Mutating a helical minibinder against a BLUF domain protein

The target is a BLUF domain-containing protein from Methyloversatilis thermotolerans, possibly one domain of a longer chain.

Target sequence: MIPYQLIYTSTLAPHISPSCVVDIMLASRQKNPERGLTGLLLFDGRHFCQYLEGTRTNVVVMCGLIETDPRHSNFTVLHEGPLLGERLFADWSMAYAPTDGSVFSSFAGLTGPAAVDHLKSLQAALEIEA

Starting minibinder, 85 residues: KKKRREFIERVMEKVKERLKELYDRLQKYAEDHGIDVNESKILIKLIKFMRWVWKKLEKGELTEKEVLEKLDKFEEEMEEEIKSL

The two are predicted to dock like this:
Amino acid sequence: MIPYQLIYTSTLAPHISPSCVVDIMLASRQKNPERGLTGLLLFDGRHFCQYLEGTRTNVVVMCGLIETDPRHSNFTVLHEGPLLGERLFADWSMAYAPTDGSVFSSFAGLTGPAAVDHLKSLQAALEIEA
Amino acid sequence: KKKRREFIERVMEKVKERLKELYDRLQKYAEDHGIDVNESKILIKLIKFMRWVWKKLEKGELTEKEVLEKLDKFEEEMEEEIKSL
Repeated sequence: MIPYQLIYTSTLAPHISPSCVVDIMLASRQKNPERGLTGLLLFDGRHFCQYLEGTRTNVVVMCGLIETDPRHSNFTVLHEGPLLGERLFADWSMAYAPTDGSVFSSFAGLTGPAAVDHLKSLQAALEIEA
Repeated sequence: KKKRREFIERVMEKVKERLKELYDRLQKYAEDHGIDVNESKILIKLIKFMRWVWKKLEKGELTEKEVLEKLDKFEEEMEEEIKSL
């Protein structure tokens, strides 16, 4: 099976505490291995960017669940499609960015594979909870 | 069967809820006292603690009672850290 990839951004909903990321971490660690999902969730206290890879069905289903999650808004897919080559991530993890919004503004105008490349380039500079 | 997994998930839900409450208390304390805290560092510590507990439960190295005792101590340490700023 050719893996599928998807990267999106979104913003924490105005009345939702940033502590919801603890809920997201627990749910993702419970469910993503079962569904063969790997990737990275980036959070700065206000903004999300997540890259997911796996089977097309599982990525698309998870994307639909995420899109309708009321804990965030402004859900925007930057890229999705067949993953050409090997998976970029061995597991699923979470990373934190500075709260000044600079990392998320650096995604402005990026679409397609460039958005995925950008996230990978940021990974080395970010504090990742593996 | 899934009884061990269901046990771990039940305990982790309790831990999750208490960590969310802890986060709110720490933020309230910081706001009330004009303390500038790094929210990302707080959240990272909560996530690391939660992952540590999850791994210990998977290995059968902690009981629910021991998890709650560790959580109590972790909460005290986090509160002391914020108050020392």

The site spans a helical stretch of the target and a neighboring strand. It mixes nonpolar surface (Pro18, Val22, Met25, Leu26, Tyr96) with polar and charged groups (Ser19, Asp23, Arg29, Gln30, Glu34, Glu129), and the binder meets it with its first two helices. Nothing here is tested at the bench: all structures and all changes in binding are computed. Each variant mutates the binder and is compared with the incumbent, the best design so far.

1. The p.Lys20Met variant is predicted to bind worse than the starting design. Lys20, in binder helix 1, lies against target Asp23 and forms a salt bridge with it. Methionine keeps a long side chain but drops the charge, which may be costly in this background. The variant cannot be placed reliably, so its contacts are unknown.

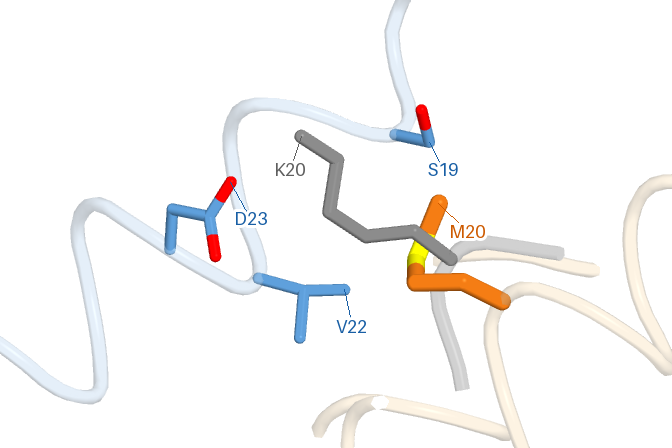
The p.Lys20Met mutation beside Ser19, Val22 and Asp23, with the old side chain in gray, the new one in orange and target residues in blue. Only one of the repeated predictions is pictured each time, with dashes for its possible hydrogen bonds; the text counts only contacts that most of the models share.

2. Pairing p.Glu9Phe with p.Glu13Asp leaves predicted binding about the same. Both lie in helix 1. Glu9 only grazes target Gln30, whereas phenylalanine rests against Gln30 and Leu26; position 13 skims Leu26 with either acid. The added contact brings no clear net gain, and neither mutation is kept.

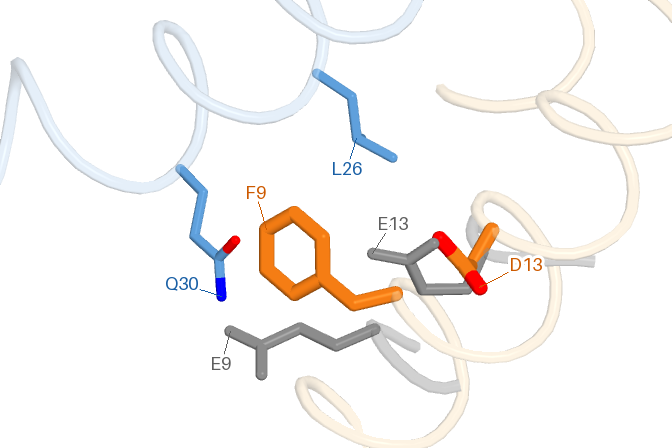
The p.Glu9Phe and p.Glu13Asp mutations with target Leu26 and Gln30.

3. With p.Trp52Lys, the design is predicted to bind about as well as before. Neither tryptophan nor lysine at this helix 2 position holds a lasting contact with the target, which probably explains why so drastic a chemical change matters so little. The incumbent stays.

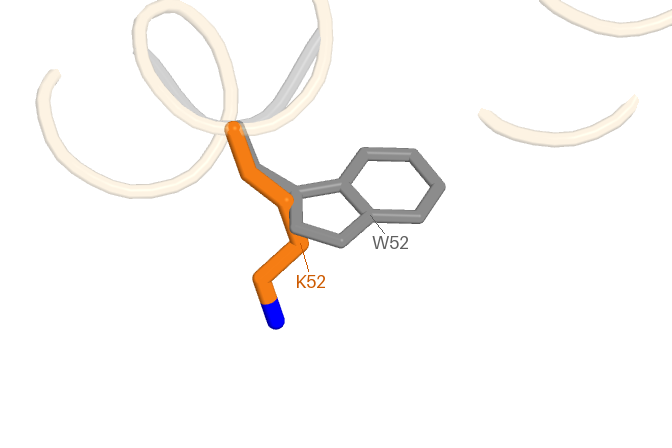
The p.Trp52Lys mutation, with the old binder laid onto the new pose and no target residue near enough to draw.

4. Together, p.Lys16Val and p.Ile47Arg make a poorer predicted binder. Lys16, in helix 1, touches target Leu26 and pairs with Asp23. Ile47, in helix 2, nestles among target Val22, Met25, Tyr96 and Glu129. Valine cannot form the salt bridge, and arginine brings charge into a largely nonpolar patch. Either could be responsible, and the variant has no dependable pose to consult.

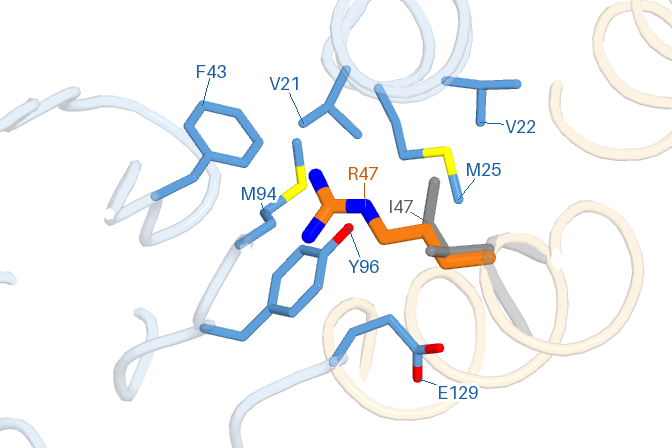
The p.Ile47Arg mutation among target residues including Val22, Met25, Tyr96 and Glu129, with the variant laid onto the earlier design's pose.

5. Combining p.Lys16Val with p.Trp54Phe gives a design predicted to bind worse. Besides removing the charge that faces target Asp23, it shrinks the helix 2 ring that covers target Leu26 and Gln30. Its position on the target is uncertain. The shared valine is a suspect, but its effect is not separated from that of either partner mutation.

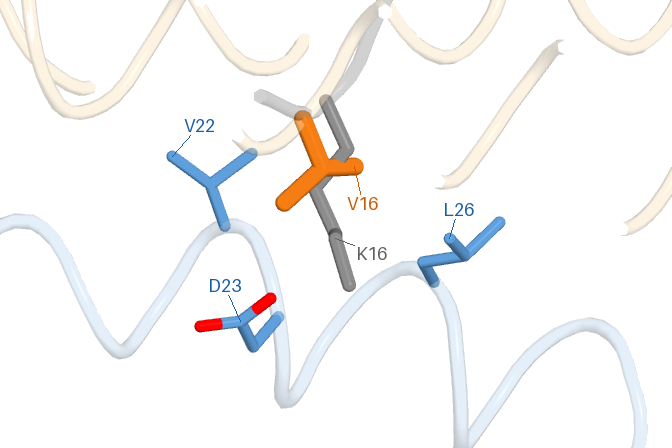
The p.Lys16Val mutation near target Val22, Asp23 and Leu26.

6. The variant carrying p.Arg5Val and p.Met50Tyr is a poorer predicted binder. Arg5, early in helix 1, forms a salt bridge with target Glu34, while Met50 in helix 2 fits against target Val22, Met25 and Leu26. Lost charge pairing or crowding by a rigid ring could each hurt, though no trustworthy complex emerges to distinguish them.

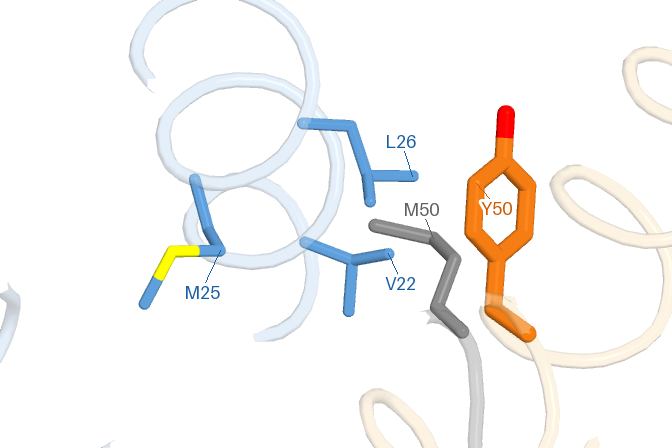
The p.Met50Tyr mutation beside target Val22, Met25 and Leu26.

7. When p.Glu17Lys joins p.Tyr23Ser, the design is predicted to bind worse. In helix 1, Glu17 sits near the like-charged target Asp23, so lysine looks reasonable there. Serine, however, removes the ring that leans on target Pro18 and Ser19. That loss may outweigh any electrostatic relief, but the pose is too uncertain to tell, and the starting design remains the incumbent.

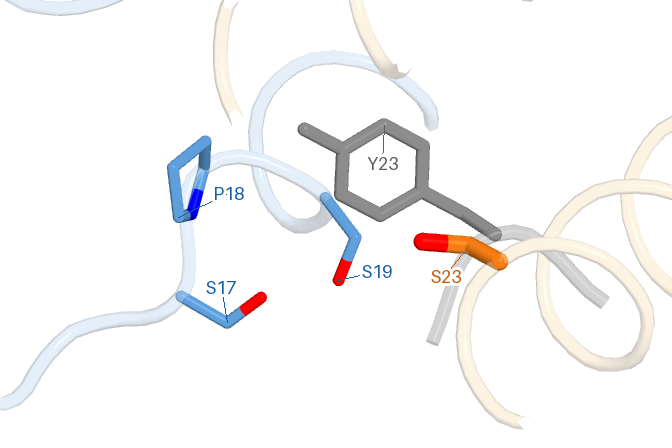
The p.Tyr23Ser mutation next to target Ser17, Pro18 and Ser19.

8. The p.Met12Glu variant is a far better predicted binder. Met12, in helix 1, touches target Leu26; glutamate preserves that contact and adds a hydrogen bond to Gln30. Elsewhere, binder Trp54 gains contact with target Met25 and Arg29, binder Glu58 pairs with Arg29, and binder Arg51 no longer sits close to that positive charge. Glutamate seems suited to this border, offering carbon atoms to the leucine and a carboxylate to the amide. This variant becomes the incumbent.

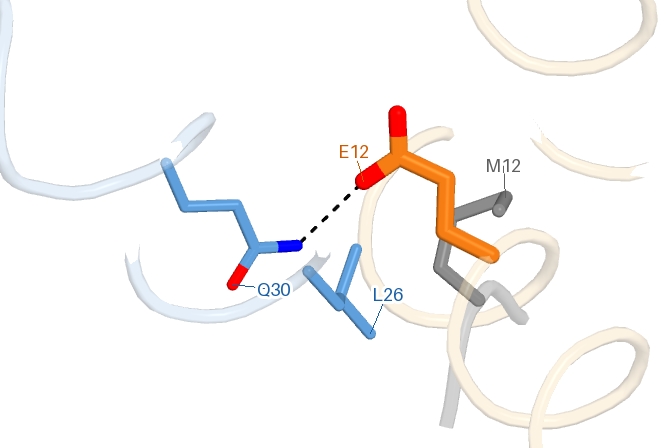
The p.Met12Glu mutation with target Leu26 and Gln30.

9. Introducing p.Leu43Tyr yields a poorer predicted binder. Leu43, in helix 2, touches target Pro18 and Tyr96. Tyrosine keeps Tyr96 but trades Pro18 for the target's Phe43. The larger, flatter side chain may fit this spot less well, and leucine stays.

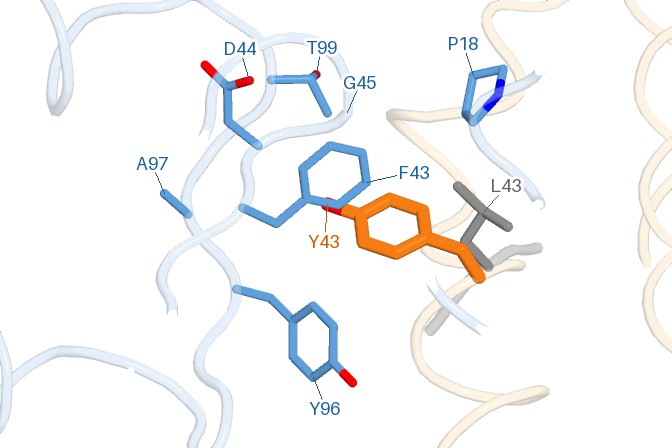
The p.Leu43Tyr mutation among target residues including Pro18, Phe43 and Tyr96.

10. With p.Leu43Pro at the same position, the design is predicted to bind far worse. Proline removes the leucine that spans target Pro18 and Tyr96, and it lacks the backbone hydrogen that helices use for hydrogen bonding. Distortion of helix 2 is plausible, although the model finds no convincing placement that could show it.

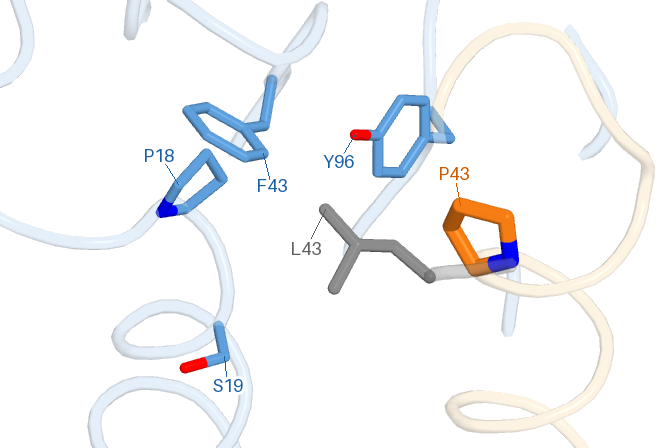
The p.Leu43Pro mutation near target Pro18, Ser19, Phe43 and Tyr96, with the variant laid onto the earlier design's pose.

11. The p.Ile44Tyr variant is predicted to bind worse. Ile44, in helix 2, rests on target Tyr96, whereas tyrosine reaches to Glu127 and hydrogen-bonds with it. Both position 44 and binder Ile47 lose touch with Tyr96. The new polar contact apparently fails to repay that lost nonpolar cover, so the incumbent stands.

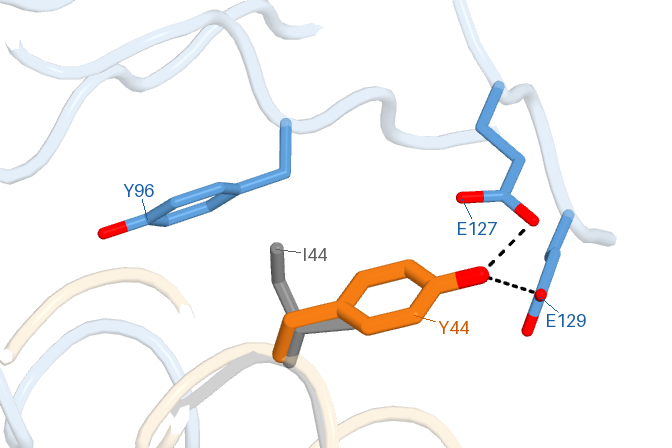
The p.Ile44Tyr mutation with target Tyr96, Glu127 and Glu129.

12. Making p.Lys48Arg produces a better predicted binder. Lys48, in helix 2, simply lies against target Glu129. Arginine forms salt bridges with Glu127 and Glu129 and also touches Tyr96. Its broad, flat charged group probably suits a place where acids border an aromatic ring. The mutation joins p.Met12Glu in the new incumbent.

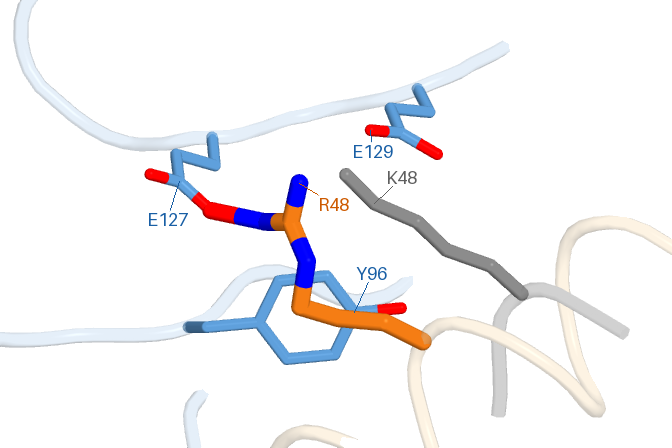
The p.Lys48Arg mutation with target Tyr96, Glu127 and Glu129.

13. Predicted binding is essentially unchanged by p.Asp72Glu. The position is in helix 3, where neither acid keeps contact with the target. A distant salt bridge between binder Arg5 and target Glu34 reappears without a clear benefit, and the mutation is dropped.

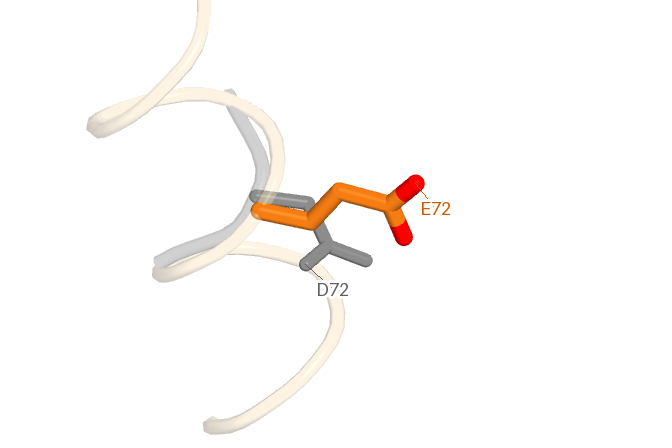
The p.Asp72Glu mutation, with no target residue close enough to draw.

14. The combination of p.Tyr23His and p.Arg51Ile is a poorer predicted binder. Histidine gives up the contacts that Tyr23 makes with target Pro18 and Ser19. In helix 2, Arg51 touches target Met94 and Glu129 and hydrogen-bonds to the latter's backbone, while isoleucine only meets Met25. Both shorter side chains surrender interactions, so either may contribute, and neither is retained.

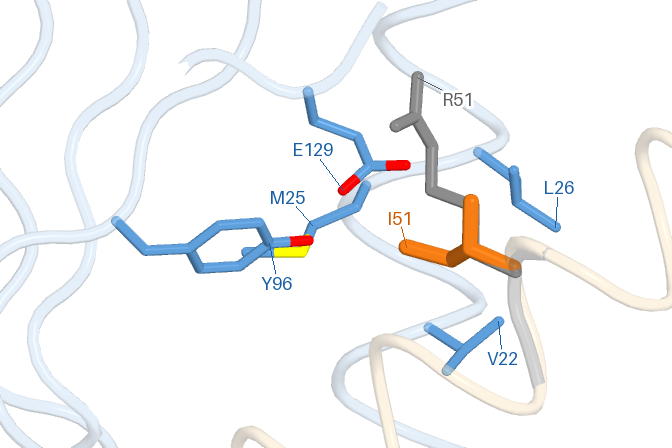
The p.Arg51Ile mutation near target Val22, Met25, Leu26, Tyr96 and Glu129, with the old binder laid onto the new pose.

15. A variant with p.Lys20Met and p.Lys55Asp is predicted to bind better. Met20 keeps the lysine's contacts with target Ser19 and Val22 but lets go of Asp23. In helix 2, Lys55 touches target Ala130, whereas aspartate forms a salt bridge with Arg29. The pose shifts: binder Leu43 gains target Ser19 and Tyr96, and binder Glu12 gives up a pairing with Arg29. The charge reversal is an appealing explanation, since p.Lys20Met alone fares worse in variant 1, but the background differs and Asp55 is not tested alone. Both mutations enter the incumbent.

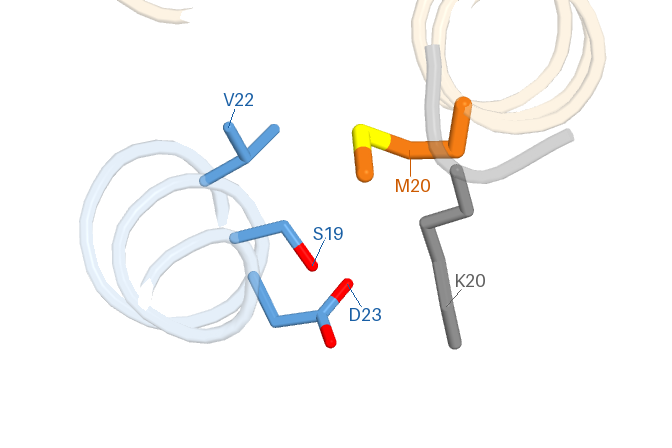
The p.Lys20Met mutation with target Ser19, Val22 and Asp23.

16. Adding p.Lys16Ala and p.Ile44Arg gives a far poorer predicted binder. Lys16 lies along target Val22 and Leu26 and pairs with Asp23; alanine loses the salt bridge and only brushes the other two. Arg44 keeps the isoleucine's contact with target Tyr96 and adds a salt bridge to Glu127. Elsewhere, binder Asp55 parts from target Arg29 and binder Arg51 loses its hydrogen bond to the target backbone. Losing Lys16 would fit variants 4 and 5 too, though Arg44 may share the blame.

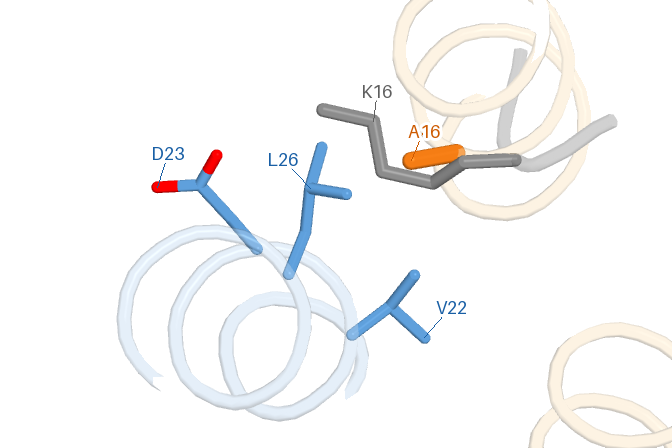
The p.Lys16Ala mutation near target Val22, Asp23 and Leu26.

17. The p.Arg51Asn variant is predicted to bind worse. In the incumbent, Arg51 hydrogen-bonds to the backbone of target Met94. Asparagine instead touches Met25 and hydrogen-bonds to Arg29, and the pose moves, taking binder Met20 and Ile47 off target Val22. As with isoleucine in variant 14, a shorter side chain seems unable to reach the target backbone. Arginine stays.

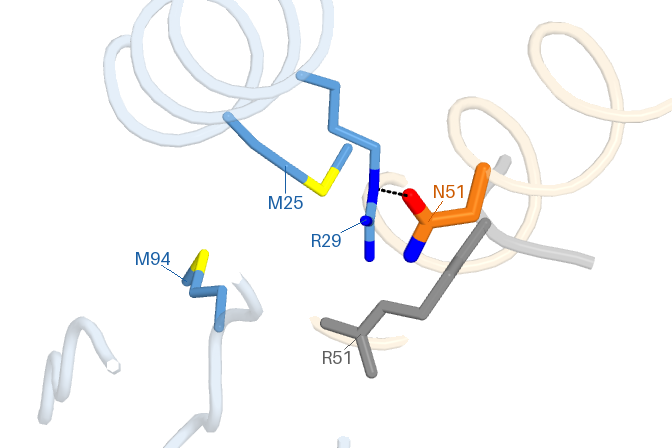
The p.Arg51Asn mutation with target Met25, Arg29 and Met94.

The best design overall is variant 15, carrying p.Met12Glu, p.Lys20Met, p.Lys48Arg and p.Lys55Asp. It has a confidently modelled interface and is predicted to bind far better than the start.

Final sequence: KKKRREFIERVEEKVKERLMELYDRLQKYAEDHGIDVNESKILIKLIRFMRWVWDKLEKGELTEKEVLEKLDKFEEEMEEEIKSL

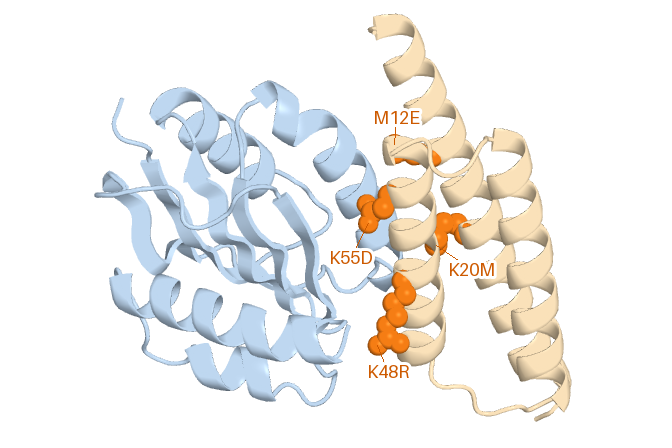
The final complex, with the target in pale blue, the binder in pale orange and side chains that differ from the start as orange spheres.

For this target, the predictions favor a nonpolar center with well-matched polar edges. Binder Leu43, Ile44, Ile47, Met50 and Trp54 cover target Pro18, Val22, Met25, Leu26, Met94 and Tyr96, with Met20 and Tyr23 beside Ser19. Tyrosine at 43 or 44 and proline at 43 are disfavored. Replacements at 23, 47, 50 and 54 also fare worse, though only in paired mutations.

At the edges, the clearest predicted gain comes from glutamate at binder position 12, facing target Gln30. The favored design also places acids at 55 and 58 toward target Arg29, Arg5 toward Glu34, and Lys16 toward Asp23. Arginine is preferred at 51, where it reaches the target backbone, and at 48, although the salt bridges of Arg48 are not evident in the final pose. The predictions argue against shortening Arg51 and, less directly, Lys16, and against trading nonpolar contact for an isolated hydrogen bond. Changes away from the interface, as at 52 and 72, make little predicted difference.